Biochemist: What is the target, and where is its site?

Structural biologist: It is the copper chaperone PCu(A)C from Burkholderiales. The site is a face of strands bearing methionines, aromatic residues and an arginine, bordered by loops. None of the structures or outcomes here has been measured; all are model-based predictions.

Biochemist: The target sequence is: MTFISCLMTLLKEKFMKDLFVMFLLLMASASVRAEVTIDNPWVRATVPQQKFTGAFMQITSSTPARLVAAQSPVAEHLEIHEMKMESGVMKMREVPGLSILPGKVVQLSPGGYHVMFMGLKHQVKDGDMVPIKLIFERPDRQNEVVEIKAIARPLNAGSEKSE

The starting design, a 90-residue helical minibinder, is: DEEIEKYIKEDLLFLYVLFKRRLEKAKEKGDLEELEEIYKQFKLQLAIAFKEVKSLGLSDEVKKKLKDMLKDFFEQIYELYEEIKKLLEQ

The two are predicted to dock like this:
Amino acid sequence: MTFISCLMTLLKEKFMKDLFVMFLLLMASASVRAEVTIDNPWVRATVPQQKFTGAFMQITSSTPARLVAAQSPVAEHLEIHEMKMESGVMKMREVPGLSILPGKVVQLSPGGYHVMFMGLKHQVKDGDMVPIKLIFERPDRQNEVVEIKAIARPLNAGSEKSE
Amino acid sequence: DEEIEKYIKEDLLFLYVLFKRRLEKAKEKGDLEELEEIYKQFKLQLAIAFKEVKSLGLSDEVKKKLKDMLKDFFEQIYELYEEIKKLLEQ
């Protein structure tokens, strides 16, 4: 009884230490929180041989942040663009970044700001999941990188279409 | 219907401006083959957009407005394409 109880106590202590270390590793992983959240990301589907398209989404952040760059394996490069009326003509132009203030939802929409894909390597088909890496600057901190997958659609109707 | 109509109009405007910009860049390059390819791609995208608008659960009045917008964008892109084509073939 005594030596079996001692052995069980020693094994229990070892298992508790191992479980505690695994729990701490799990808690450390779960404690990493992105300050920037991306909602409803989508990419406009293309026809064959089309080399350009746009991505759209809603961006929020718990702290001040600035979207300054985007990357995707499906294209040669991505830019942040703005659709704006200038002298009676609607134009697209690159902007250096997009400020995200706490408490405000920033809309990337077809009629405003968007992420432009340049030099698409393949057609983006309806239903494809497009990986996008978004790079945010933060004041006096390292950049935050947010990785998302955006669904490709031929038209934005504000709701999901049935097939 | 009004909110959905707005989203669709913005998406159609994006399509138009995107392809207009592509035609203008082909003009700057003097690239007639690229011009023809961009115009072909726009026509395919337009056909898809007409099909998608037709399938929406919106009133006939709203669908007509959206189809008229698509027709207007086609006319504008066609005119621009023809203008650039004539310039590049000189």

What happens in the first trial, with binder mutations tyrosine 7 to leucine, aspartate 11 to lysine and phenylalanine 14 to arginine?

Structural biologist: The modelled interface deteriorates sharply, and no reliable pose emerges. In the incumbent, still the starting design, the first helix sets Phe14 among target Phe56, Met92, Pro110, His114 and Met116, while Asp11 forms a salt bridge with target Arg44. Two new positive charges near that arginine probably repel it.

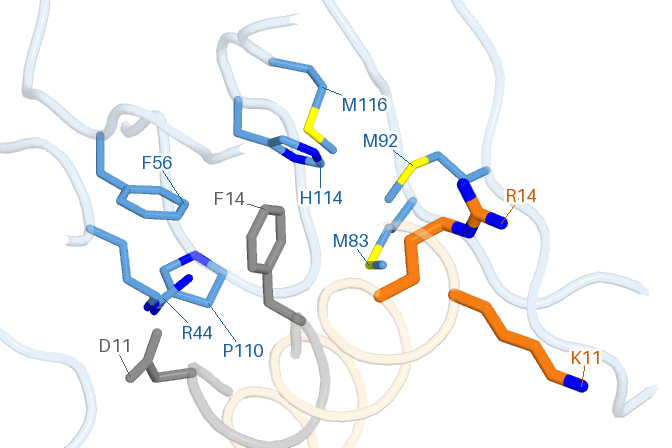
Phenylalanine 14 to arginine and aspartate 11 to lysine near target Arg44 and Phe56, with old side chains gray, new ones orange and target residues blue. These views use one predicted model apiece and draw its polar contacts as dashes; the description keeps to bonds found in a majority of the models.

Biochemist: And tyrosine 7 to glutamate, phenylalanine 14 to lysine and arginine 21 to tryptophan?

Structural biologist: This is a far poorer predicted binder. The pose shifts, and Trp21 meets target His77 and Met118 instead of Met92. Lys14 loses target Phe56 and Pro110 and brings a like charge near Arg44, a likely penalty.

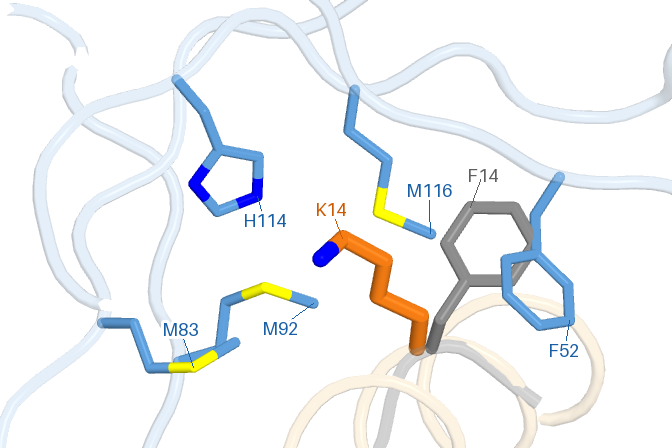
Phenylalanine 14 to lysine near target Phe52, Met92 and His114, with the old binder overlaid on the new pose.

Biochemist: Phenylalanine 14 to valine, arginine 22 to histidine and leucine 44 to methionine?

Structural biologist: The modelled interface deteriorates greatly. His22 and Met44 preserve contact with target Phe52 and Val47 respectively, but Val14 reaches only target Arg44 and Pro110. Valine seems too small for this pocket.

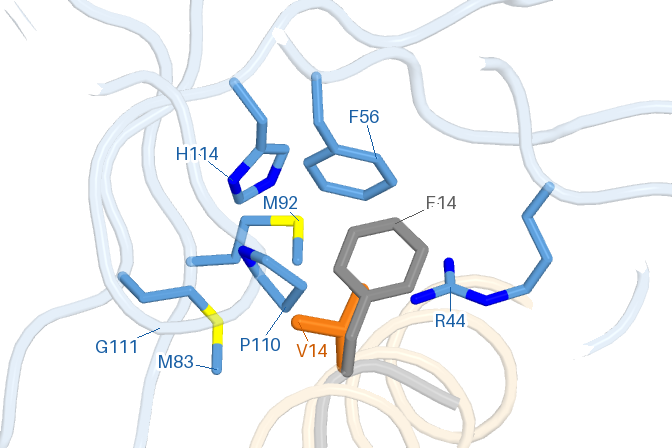
Phenylalanine 14 to valine near target Arg44, Phe56 and Pro110.

Biochemist: What about leucine 13 to lysine, phenylalanine 14 to valine and arginine 22 to asparagine?

Structural biologist: It is a much poorer predicted binder, with no dependable placement. Besides shrinking the ring, it puts a charge where Leu13 lies against target Met83 and Met90, which presumably prefer a greasy partner.

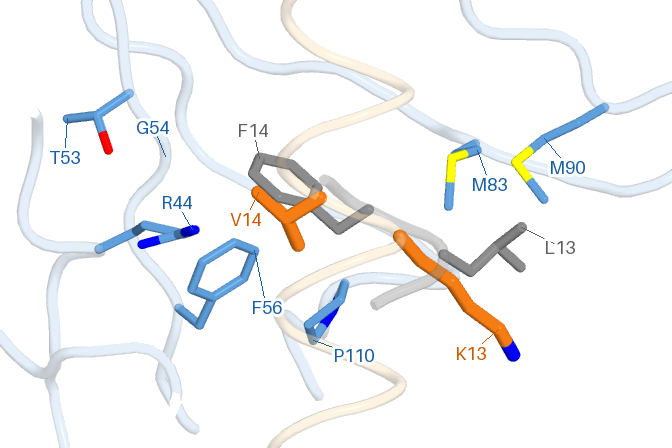
Phenylalanine 14 to valine and leucine 13 to lysine near target Phe56, Met83 and Met90.

Biochemist: Tyrosine 7 to glutamate, valine 17 to alanine and leucine 18 to isoleucine?

Structural biologist: The modelled interface deteriorates badly. Val17 nestles against target Met83, Met90, Lys91 and Met92, whereas alanine only grazes the methionines. Ile18 adds target Phe52 and Thr53, apparently without compensating.

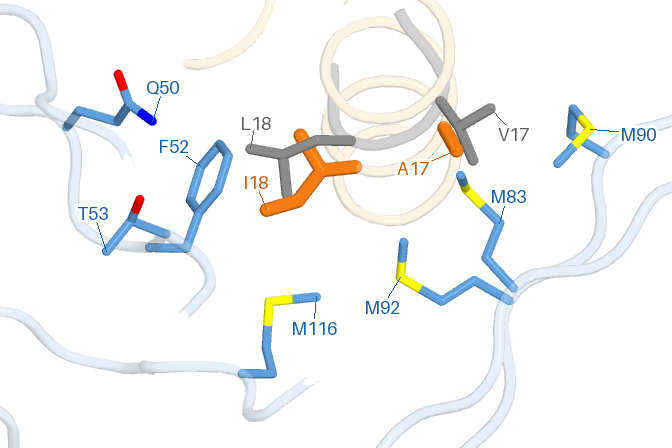
Leucine 18 to isoleucine and valine 17 to alanine near target Phe52, Met83 and Met92.

Biochemist: Phenylalanine 14 to asparagine, phenylalanine 19 to aspartate and arginine 21 to glutamine?

Structural biologist: The result is a far poorer predicted binder. Asn14 hydrogen-bonds to target Arg44, His114 and the Pro110 backbone, but abandons Phe56, Met92 and Met116. Asp19 loses target Gln50, while Gln21 stays on Met92. Hydrogen bonds seem a poor substitute for burying the ring.

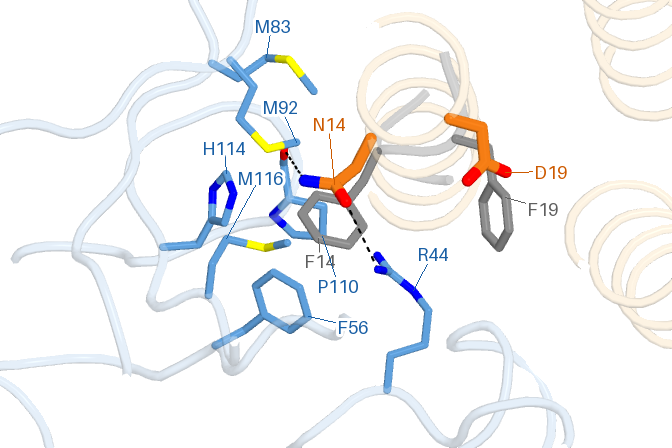
Phenylalanine 14 to asparagine and phenylalanine 19 to aspartate, with target Arg44, Pro110 and His114.

Biochemist: Tyrosine 7 to glutamate, leucine 15 to aspartate and leucine 44 to glutamate?

Structural biologist: The modelled interface deteriorates steeply, although Asp15 gains a salt bridge to target Arg44. Glu7 gives up target Gly158, and Glu44 puts a charge against nonpolar target Val47. Asp15 may also crowd the binder's Asp11 with negative charge; these effects cannot be separated.

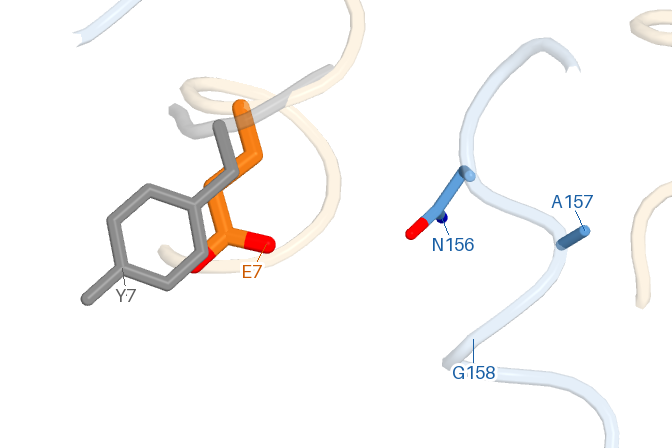
Tyrosine 7 to glutamate near target Asn156, Ala157 and Gly158.

Biochemist: Isoleucine 4 to aspartate, aspartate 11 to leucine and glutamine 41 to tyrosine?

Structural biologist: This much poorer predicted binder has no trustworthy pose. Leucine leaves target Arg44 without its acidic partner, a plausible cost. The mutations also disturb Ile4's contact with target Ala157 and Gln41's hydrogen bond to the target Gln49 backbone.

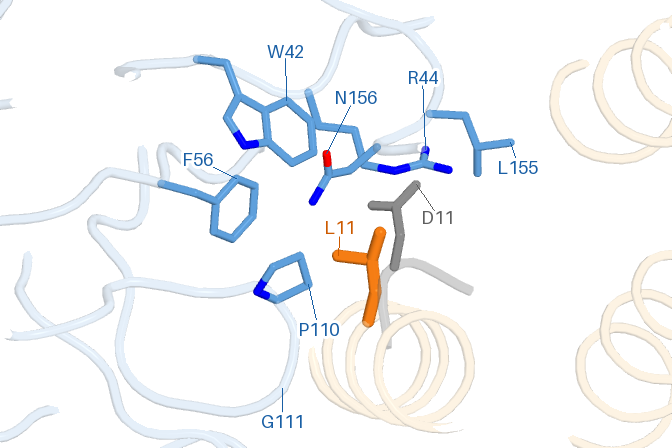
Aspartate 11 to leucine near target Trp42, Arg44 and Leu155, with the variant overlaid on the earlier pose.

Biochemist: Aspartate 11 to asparagine, leucine 18 to methionine and glutamate 37 to glutamine?

Structural biologist: The modelled interface is about as good, and the incumbent stays. Asn11 hydrogen-bonds to target Arg44, so a neutral polar partner may suffice. Met18 adds target Phe52 and Thr53, and Gln37 remains peripheral.

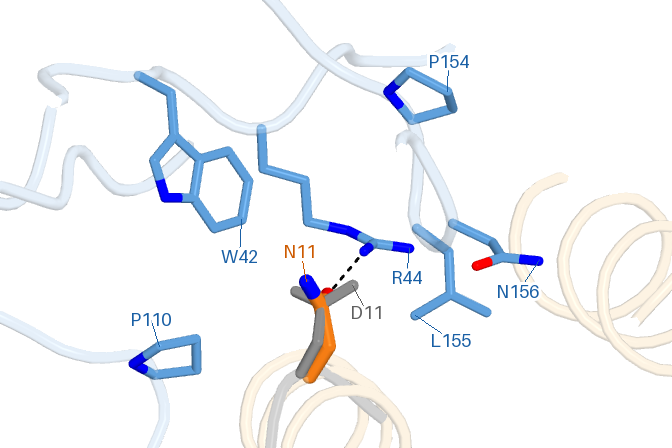
Aspartate 11 to asparagine near target Arg44 and Leu155.

Biochemist: Aspartate 11 to glutamate, leucine 15 to isoleucine and leucine 18 to phenylalanine?

Structural biologist: The modelled interface deteriorates substantially. Glu11 keeps the salt bridge, but Ile15 loses target Arg44. Phe18 spreads onto target Phe52, His81, Met92 and Met118 as the pose shifts, and the binder's Arg22 leaves Phe52. The added bulk may displace the helix.

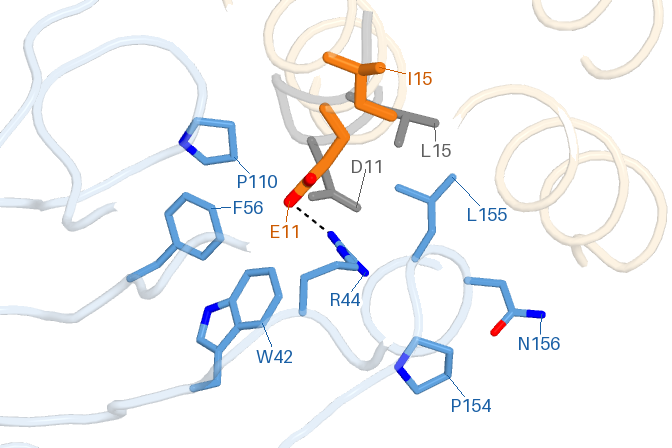
Aspartate 11 to glutamate and leucine 15 to isoleucine near target Arg44 and Leu155.

Biochemist: Tyrosine 7 to aspartate, glycine 57 to asparagine and tyrosine 78 to lysine?

Structural biologist: This is a better predicted binder and becomes the incumbent, carrying all three forward. Asp7 trades target Gly158 for a brush with Asn156, Asn57 in a binder loop skims target Lys161, and Lys78 in the third helix makes no lasting contact. Such faint contacts do not explain the gain.

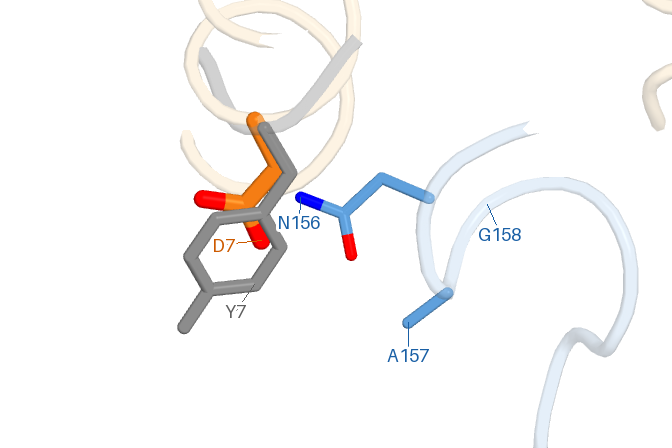
Tyrosine 7 to aspartate near target Asn156, Ala157 and Gly158.

Biochemist: On that design, aspartate 11 to isoleucine, tyrosine 39 to phenylalanine and glutamine 41 to asparagine?

Structural biologist: The modelled interface deteriorates severely, leaving the pose uncertain. Ile11 can form neither aspartate's salt bridge to target Arg44 nor its hydrogen bond to the Asn156 backbone, and no replacement acid is supplied. Position 39 has no steady contact to lose, though shortening Gln41 could contribute.

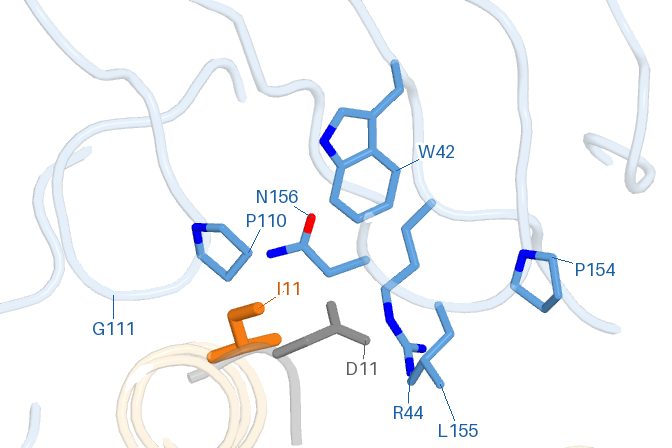
Aspartate 11 to isoleucine near target Trp42, Arg44 and Asn156, with the variant overlaid on the earlier pose.

Biochemist: Isoleucine 8 to threonine, arginine 21 to phenylalanine and isoleucine 84 to valine?

Structural biologist: It makes a far poorer predicted binder. Thr8 scarcely reaches target Leu155, which isoleucine rests against, and the binder's Gln45 loses its hydrogen bond to target Arg44. Phe21 finds target Phe52, and Val84 lies off the interface. Lost hydrophobic contact at position 8 is one possible cause.

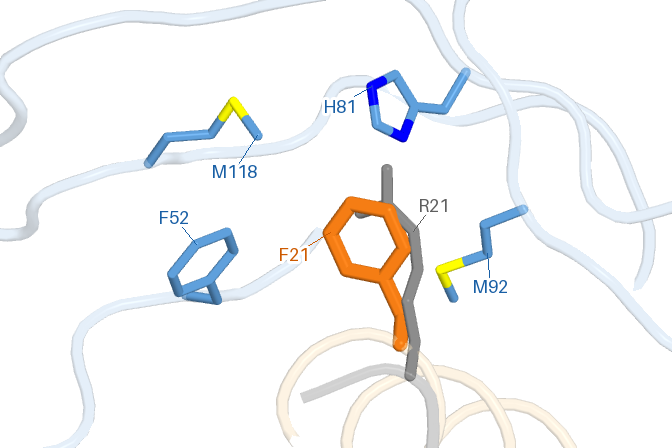
Arginine 21 to phenylalanine near target Phe52, His81 and Met92.

Biochemist: Aspartate 11 to isoleucine, leucine 15 to aspartate and glutamine 45 to threonine?

Structural biologist: The modelled interface improves, and all three enter the incumbent. Ile11 lies against target Trp42, Arg44, Pro110 and Leu155, while Asp15, one helical turn along, takes over the salt bridge. Thr45 gives up glutamine's hydrogen bonds to target Arg44, Ala45 and Gln50. Ile11 and Asp15 each appear separately in poorer designs, suggesting they cooperate: one covers nonpolar surface while the other satisfies the charge. No trial isolates the pair, however.

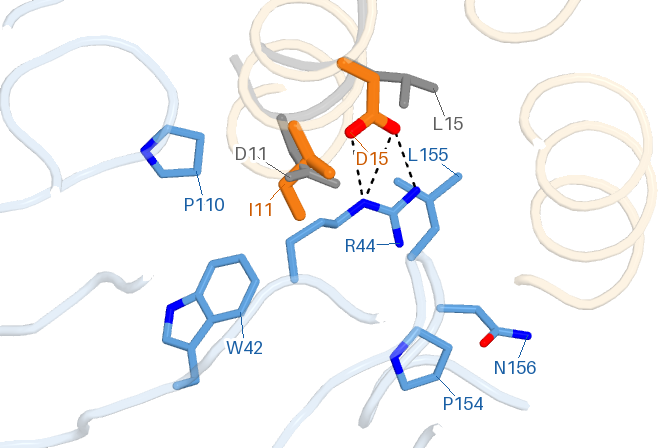
Aspartate 11 to isoleucine and leucine 15 to aspartate near target Trp42, Arg44 and Leu155.

Biochemist: Isoleucine 4 to threonine, arginine 21 to phenylalanine and glutamine 41 to asparagine?

Structural biologist: The modelled interface holds roughly level, so none is kept. Thr4 loosens contact with target Ser159, Phe21 settles on His81 and Met92, and Asn41 retains the hydrogen bond to the Gln49 backbone. The latter two mutations thus seem tolerable in this setting.

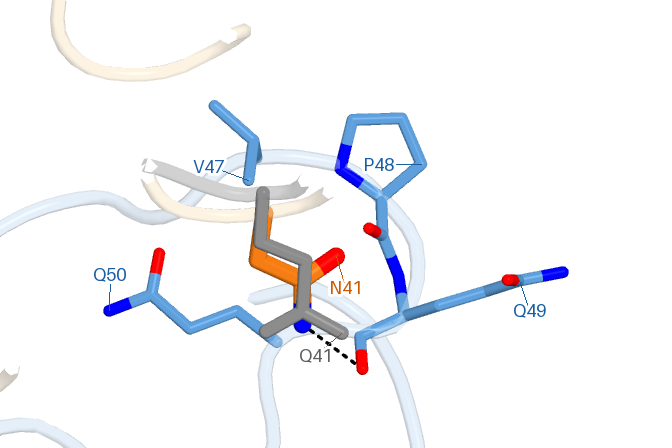
Glutamine 41 to asparagine near target Val47, Gln49 and Gln50.

Biochemist: Which design is best overall?

Structural biologist: The incumbent, with Asp7, Ile11, Asp15, Thr45, Asn57 and Lys78. It is a better predicted binder than the start, and its interface is confidently modelled.

The final sequence is: DEEIEKDIKEILLFDYVLFKRRLEKAKEKGDLEELEEIYKQFKLTLAIAFKEVKSLNLSDEVKKKLKDMLKDFFEQIKELYEEIKKLLEQ

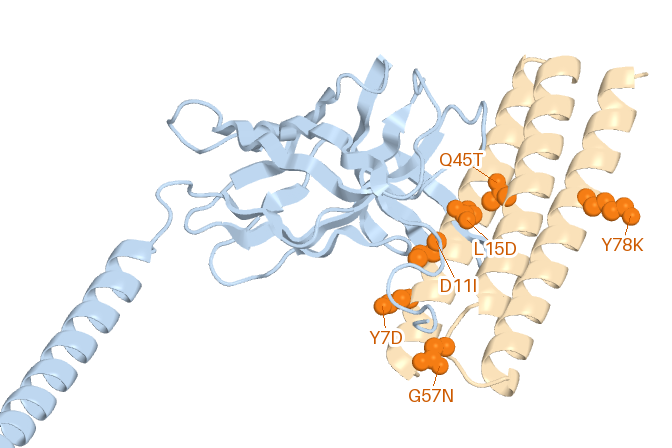
The final complex, with the target pale blue, the binder pale orange and side chains that differ from the start as orange spheres.

Biochemist: What does this target want from a binder?

Structural biologist: With mutations always grouped, individual roles are inferences. The predictions favor phenylalanine at binder position 14, in the pocket lined by target Phe56, Met92 and His114, with hydrophobic Leu13 and Val17 on the neighboring methionines and a medium-sized nonpolar residue at 18. They favor an acidic or hydrogen-bonding partner for target Arg44, best supplied by Asp15 with Ile11 covering target Trp42 and Leu155. Binder Ile8 also rests on Leu155, while Leu44 and an amide at 41 hold the target's Val47 loop. They disfavor shrinking Phe14 or Val17, placing positive charge near target Arg44, and making position 11 hydrophobic without giving that arginine another partner.